The starting design is a nanobody of 114 residues, modelled against a bacterial polymerase beta nucleotidyltransferase domain-containing protein. Every structure and every verdict on binding here is a computational prediction, not a measurement.

Target sequence: MVIMENVHQKIDTMVKRIVSEFHPLKIILFGSHACGSANFDSDVDLLIVMDTKGSKRKQAAKIDASLADRDIPLDLIVVTPQEFEQYQDIAGHILYPAVRQGRVLYENSA

Starting nanobody: QVQLVESGGGLVQAGGSLRLSCAASGSISRIYSAGWYRQAPGKQRELVAAILGELNPDYADSVKGRFTLSRDNAKNTVYLQMNSLKPEDTAVYYCNVWYGTDYWGQGTQVTVSS

Residues are numbered sequentially along each chain, not by an antibody scheme. The nanobody sits across a target helix, which carries H8 through S20, and a strand running from R103 to E107. In CDR1, R30 forms a salt bridge with target E107, Y32 lies along target L105, Y106 and E107, and S33 hydrogen-bonds to target D12.

In CDR2, L52 rests against the target's I11, D12 and L105, and L55 against its H8, L29, R103 and L105. E54 hydrogen-bonds to the backbone of target V104, and D58 to target N6. Framework L47 meets target Q9. In CDR3, W98 covers target K16 and V19, while D102 pairs with the charge of K16. Each mutant is compared with its parent, the best design so far.

N56Q versus the parent, in predicted binding: a tie. This CDR2 residue only grazes target H8, whether it is asparagine or the longer glutamine. The nanobody's W98 picks up a contact with target Y106, to no evident benefit, and the starting design remains the parent.

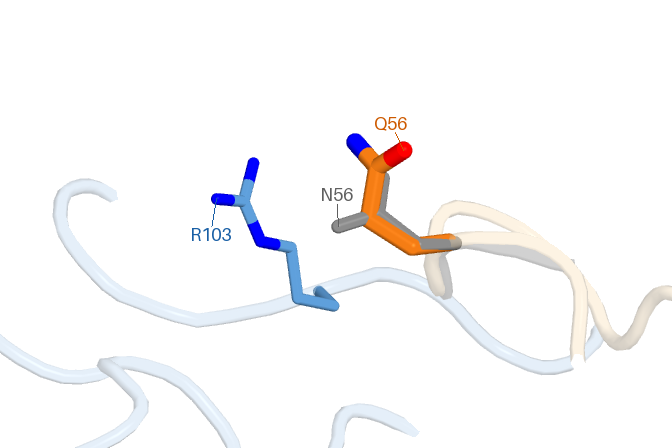
N56Q near target R103, with the old side chain in gray, the new one in orange and target residues in blue, as in all the close-ups. Each close-up shows one of several predicted models, with close polar atoms joined by dashes; the text follows the consensus of the predictions, so the two can differ.

A first look at E54T suggests that it hurts predicted binding badly. In the parent, E54 lies against target R103 and V104 and bonds to the V104 backbone, in part through its own backbone. The mutant cannot be placed reliably on the target. Threonine is shorter and branches close to the main chain, so it may both lose glutamate's reach and disturb the backbone pairing.

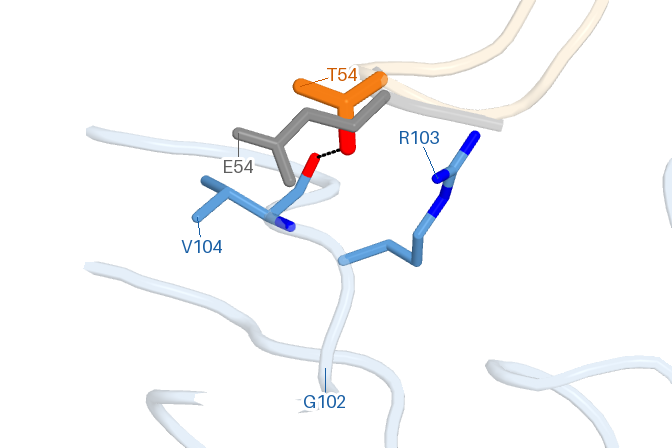
E54T beside target G102, R103 and V104.

The nanobody bearing L55I is predicted to engage the target less tightly than the parent does. Isoleucine keeps the contacts with target H8 and R103 but loses those with L29 and L105. The two side chains are isomers, which points to shape: leucine branches farther from the backbone and seems better able to reach these nonpolar partners.

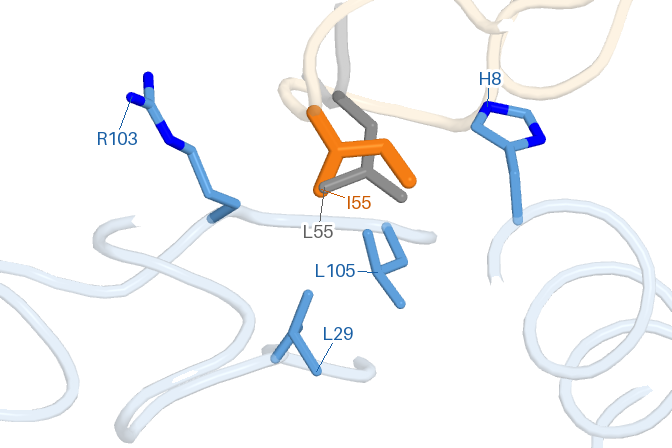
L55I among target H8, L29, R103 and L105.

S33D against the parent: a large predicted advantage to the parent. Serine hydrogen-bonds to target D12, whereas the aspartate mutant yields no dependable model of the complex. A likely cause is repulsion, since the substitution sets one negative charge beside another.

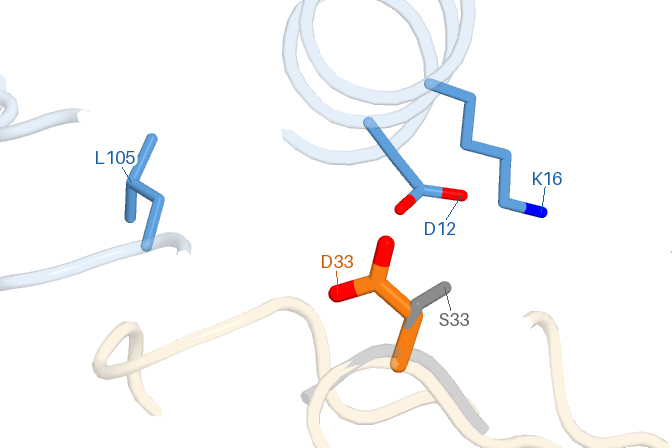
S33D, with the mutant laid onto the parent's pose, near target D12, K16 and L105.

On a quick assessment, G53L seems very damaging to predicted binding. G53 lies in CDR2 and only brushes target V104 and L105, yet with leucine there the binding mode becomes uncertain. Light contact need not mean spare room. Glycine may let the loop approach the strand closely, or adopt a backbone shape that other residues resist.

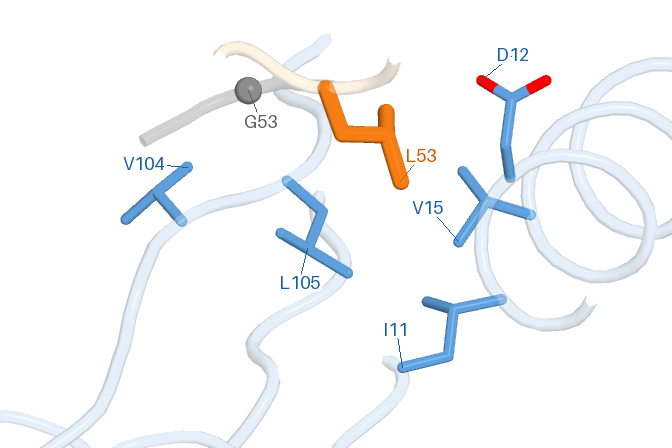
G53L with target I11, D12, V15, V104 and L105.

With Y32Q and L55W together, the nanobody is expected to hold the target far less tightly than the parent does. No trustworthy complex emerges. Glutamine removes the ring that lay along target L105 to E107, and tryptophan brings much more bulk to the site where leucine met target H8, L29, R103 and L105. Either could be responsible, and this mutant cannot separate them.

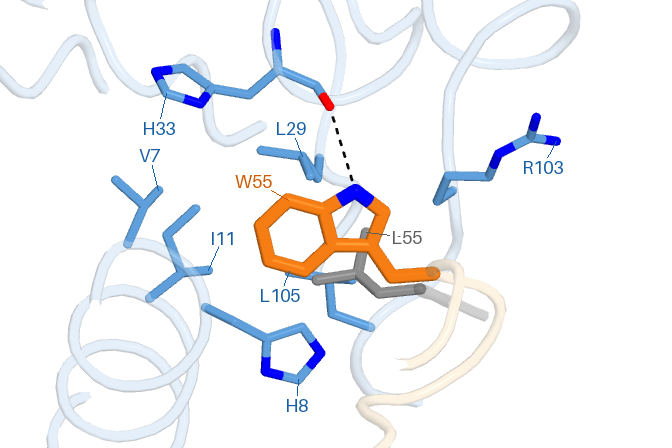
L55W amid target V7, H8, I11, L29, H33, R103 and L105.

Set Y32E against the parent, and the prediction favors the parent by a wide margin. Again there is no reliable placement. Glutamate gives up tyrosine's flat surface against target L105, Y106 and E107 and brings a negative charge toward E107, both of which probably count against it.

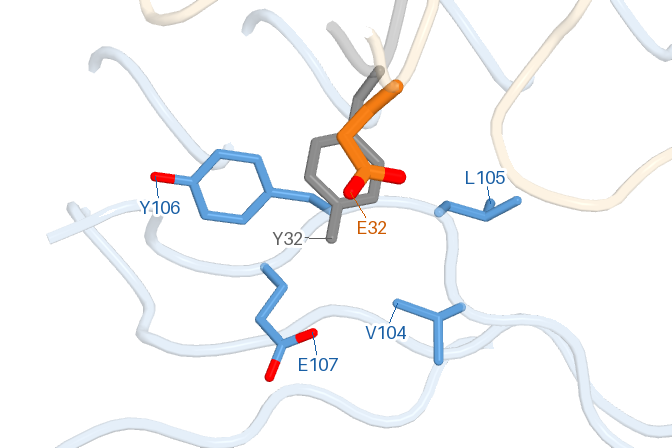
Y32E beside target V104, L105, Y106 and E107.

Y32F appears to help predicted binding. Phenylalanine keeps the ring's contacts with target L105, Y106 and E107, while the nanobody's L55 loses touch with target L29. The contacts alone do not explain the gain. One possibility is that tyrosine's hydroxyl pays a price for leaving water without finding a good partner. This mutant becomes the parent.

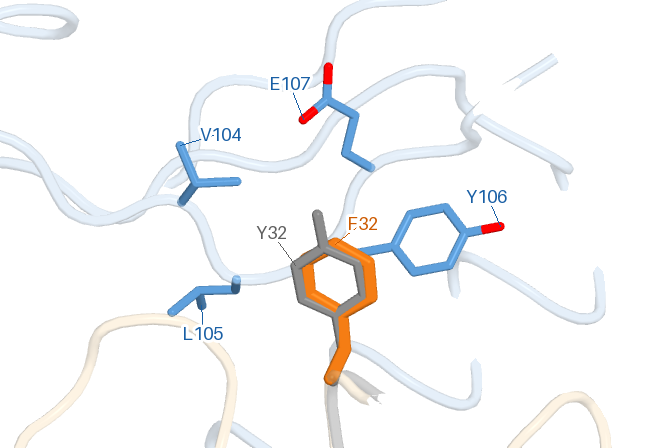
Y32F alongside target V104, L105, Y106 and E107.

The mutant carrying W98F binds less tightly than the new parent in the prediction. The smaller CDR3 ring still meets target K16 and V19. Elsewhere, F32 adds a contact with target V104, and L55 regains target L29. Nothing in these contacts accounts for the decline, and the parent stays.

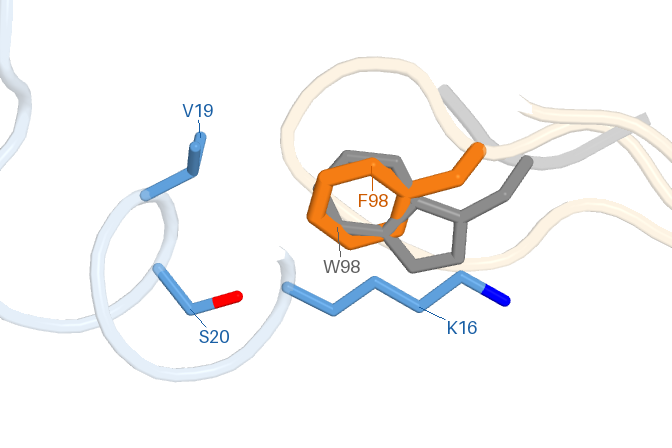
W98F near target K16, V19 and S20.

Y99E versus the parent, in modelled binding: advantage to the parent. Y99, in CDR3, has no lasting contact with the target, and glutamate merely skims target Y106. W98 gains contacts with target V15 and Y106, and L55 with target L29, so lost packing is not the obvious cause. In this model the new charge has no bonding partner, which may be a cost.

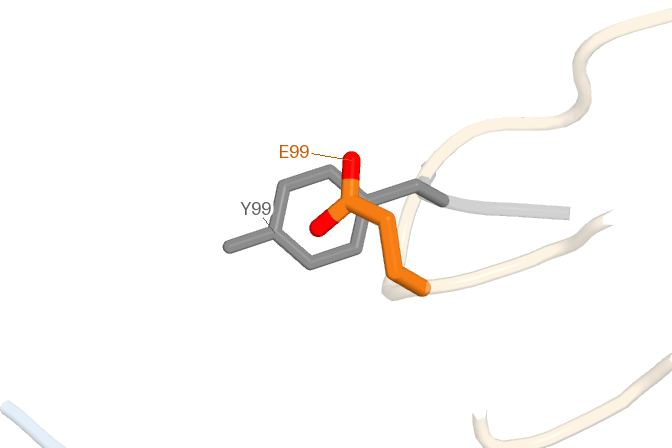
Y99E, with no target residue close enough to be drawn.

A first pass over L52F with G53F indicates severe harm to predicted binding. In the parent, L52 nestles among target I11, D12, V15 and L105, with G53 next to the strand. With two adjacent rings in their place, the complex is no longer modelled with confidence. Crowding is plausible, but given the result for G53L, the loss of glycine might suffice, so L52F cannot be judged separately.

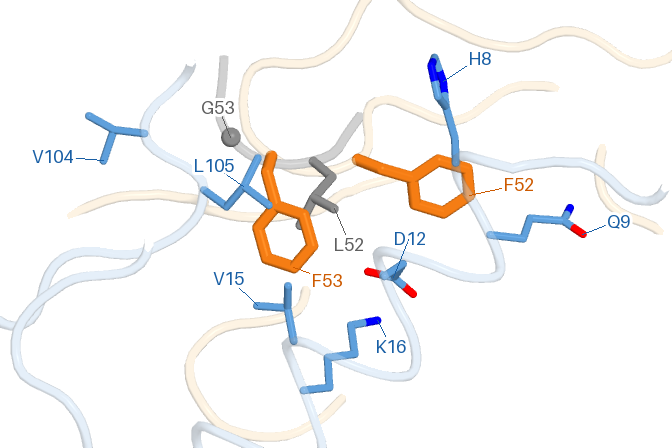
L52F and G53F with target H8, Q9, D12, V15, K16, V104 and L105.

The nanobody bearing R30L and D58Q is predicted to engage the target about as tightly as the parent does. Leucine gives up the salt bridge to target E107 for a glancing contact with S109. Glutamine does what aspartate did, bonding to target N6 and resting against H8. The tie suggests that neither charge is essential, though opposing effects could cancel. Neither substitution is carried forward.

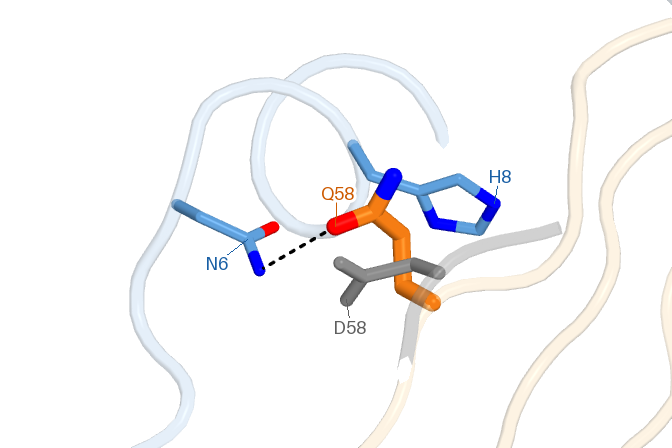
D58Q beside target N6 and H8.

S33I compared with the parent: the predicted advantage goes to the mutant. The hydrogen bond to target D12 disappears, and isoleucine leans against target K16 instead, while L55 recovers its contact with target L29. Lysine has a long hydrocarbon stem beneath its charge, and covering that stem may be worth more than a hydrogen bond for which water competes. The parent now carries Y32F and S33I.

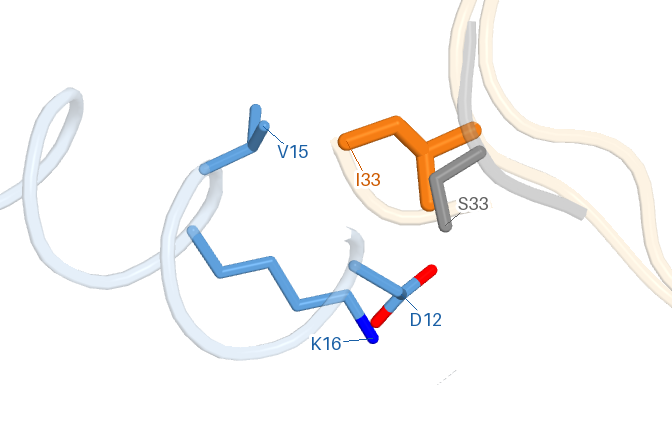
S33I near target D12, V15 and K16.

G53S looks highly detrimental to predicted binding. Serine itself hydrogen-bonds to the backbone of target V104 and contacts L105. The nanobody's S29 also gains contacts with the target's E107 backbone and S109, and F32 with target V104. However, E54 loses its hydrogen bonds to V104, and R30 its salt bridge to E107. Even a small side chain at position 53 seems to disrupt the pairing with the strand, and the new contacts do not compensate.

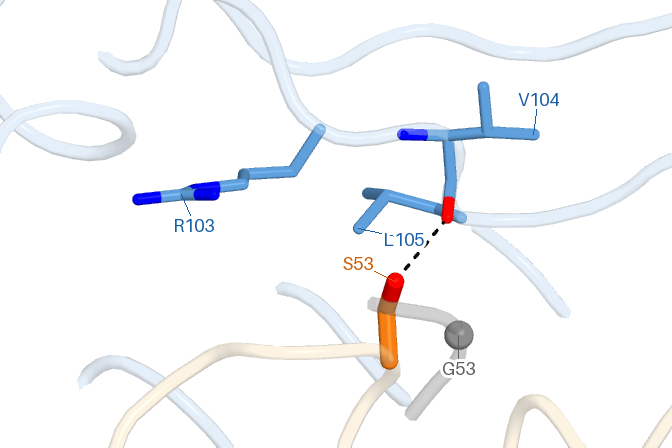
G53S beside target R103, V104 and L105.

With F32I, the nanobody is expected to grip the target much less tightly than the parent does. Isoleucine retains target Y106 but loses L105 and E107, and L55 again slips away from target L29. Hydrophobicity alone is evidently not enough here: spanning this stretch of strand seems to take a broad, flat ring.

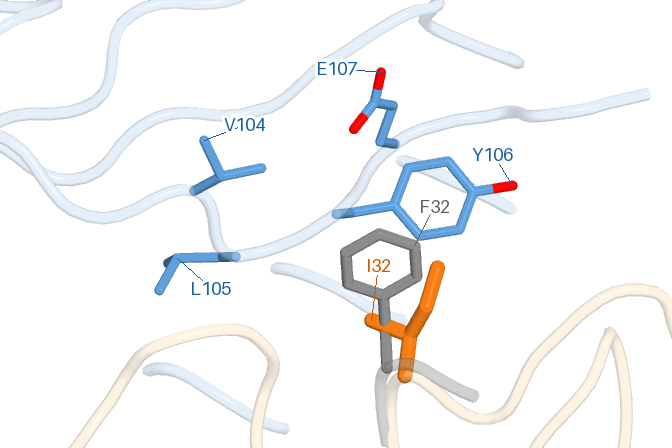
F32I next to target V104, L105, Y106 and E107.

W98F with Y99E versus the parent, in predicted binding: advantage to the mutant. F98 keeps tryptophan's contacts with target K16 and V19, and E99 now hydrogen-bonds to target Y106 and S109, where tyrosine had no steady partner. Backbone hydrogen bonds appear from the nanobody's G100 to target S20 and from its S29 to target S109. D102 also forms the salt bridge with target K16 that the starting design had and the parent lacks.

Each of these substitutions was unfavorable alone, but in a parent without S33I. The smaller ring may let CDR3 settle where glutamate finds partners, I33 may prepare the way, or both may matter. The pair is kept, with neither earning the credit alone.

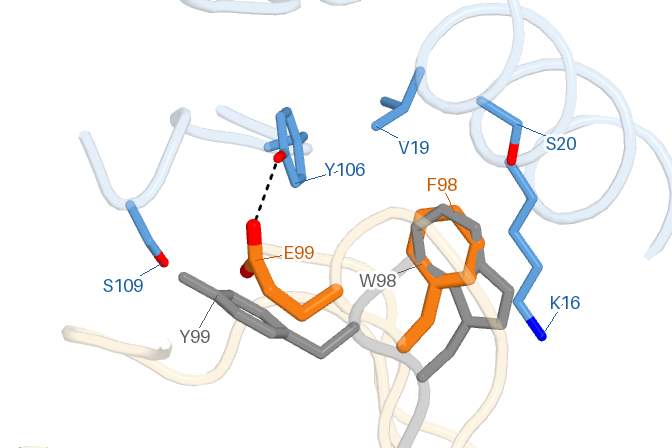
W98F and Y99E with target K16, V19, S20, Y106 and S109.

The best design overall carries Y32F, S33I, W98F and Y99E. It is predicted to bind far better than the starting nanobody, and its interface is modelled with confidence.

Final nanobody: QVQLVESGGGLVQAGGSLRLSCAASGSISRIFIAGWYRQAPGKQRELVAAILGELNPDYADSVKGRFTLSRDNAKNTVYLQMNSLKPEDTAVYYCNVFEGTDYWGQGTQVTVSS

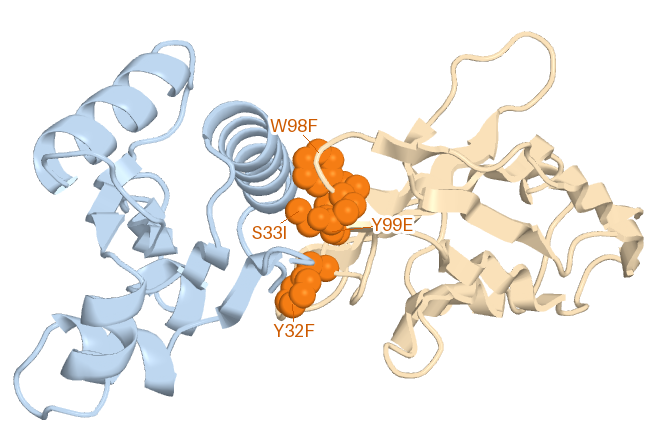
The whole final complex, with the target in pale blue, the nanobody in pale orange and the side chains that differ from the start as orange spheres.

For this target, the predictions favor a close fit to the strand and nonpolar cover for the neighboring helix. Along the strand, they favor an aromatic ring at nanobody position 32, phenylalanine over tyrosine, with glycine at 53 and glutamate at 54 preserving the backbone pairing with target V104. Leucines at 52 and 55 bridge helix and strand, with leucine preferred to isoleucine at 55 and position 52 never varied alone. Against the helix, they favor isoleucine at 33 and a ring at 98, both touching target K16. Phenylalanine at 98 and glutamate at 99 are favored only as a pair, and only shown to be so alongside I33.

Positions 30, 56 and 58 appear more forgiving. The predictions weigh against an acid at 32 or 33, near target E107 and D12, against losing the ring at 32, against threonine at 54, and against every replacement tried for glycine 53.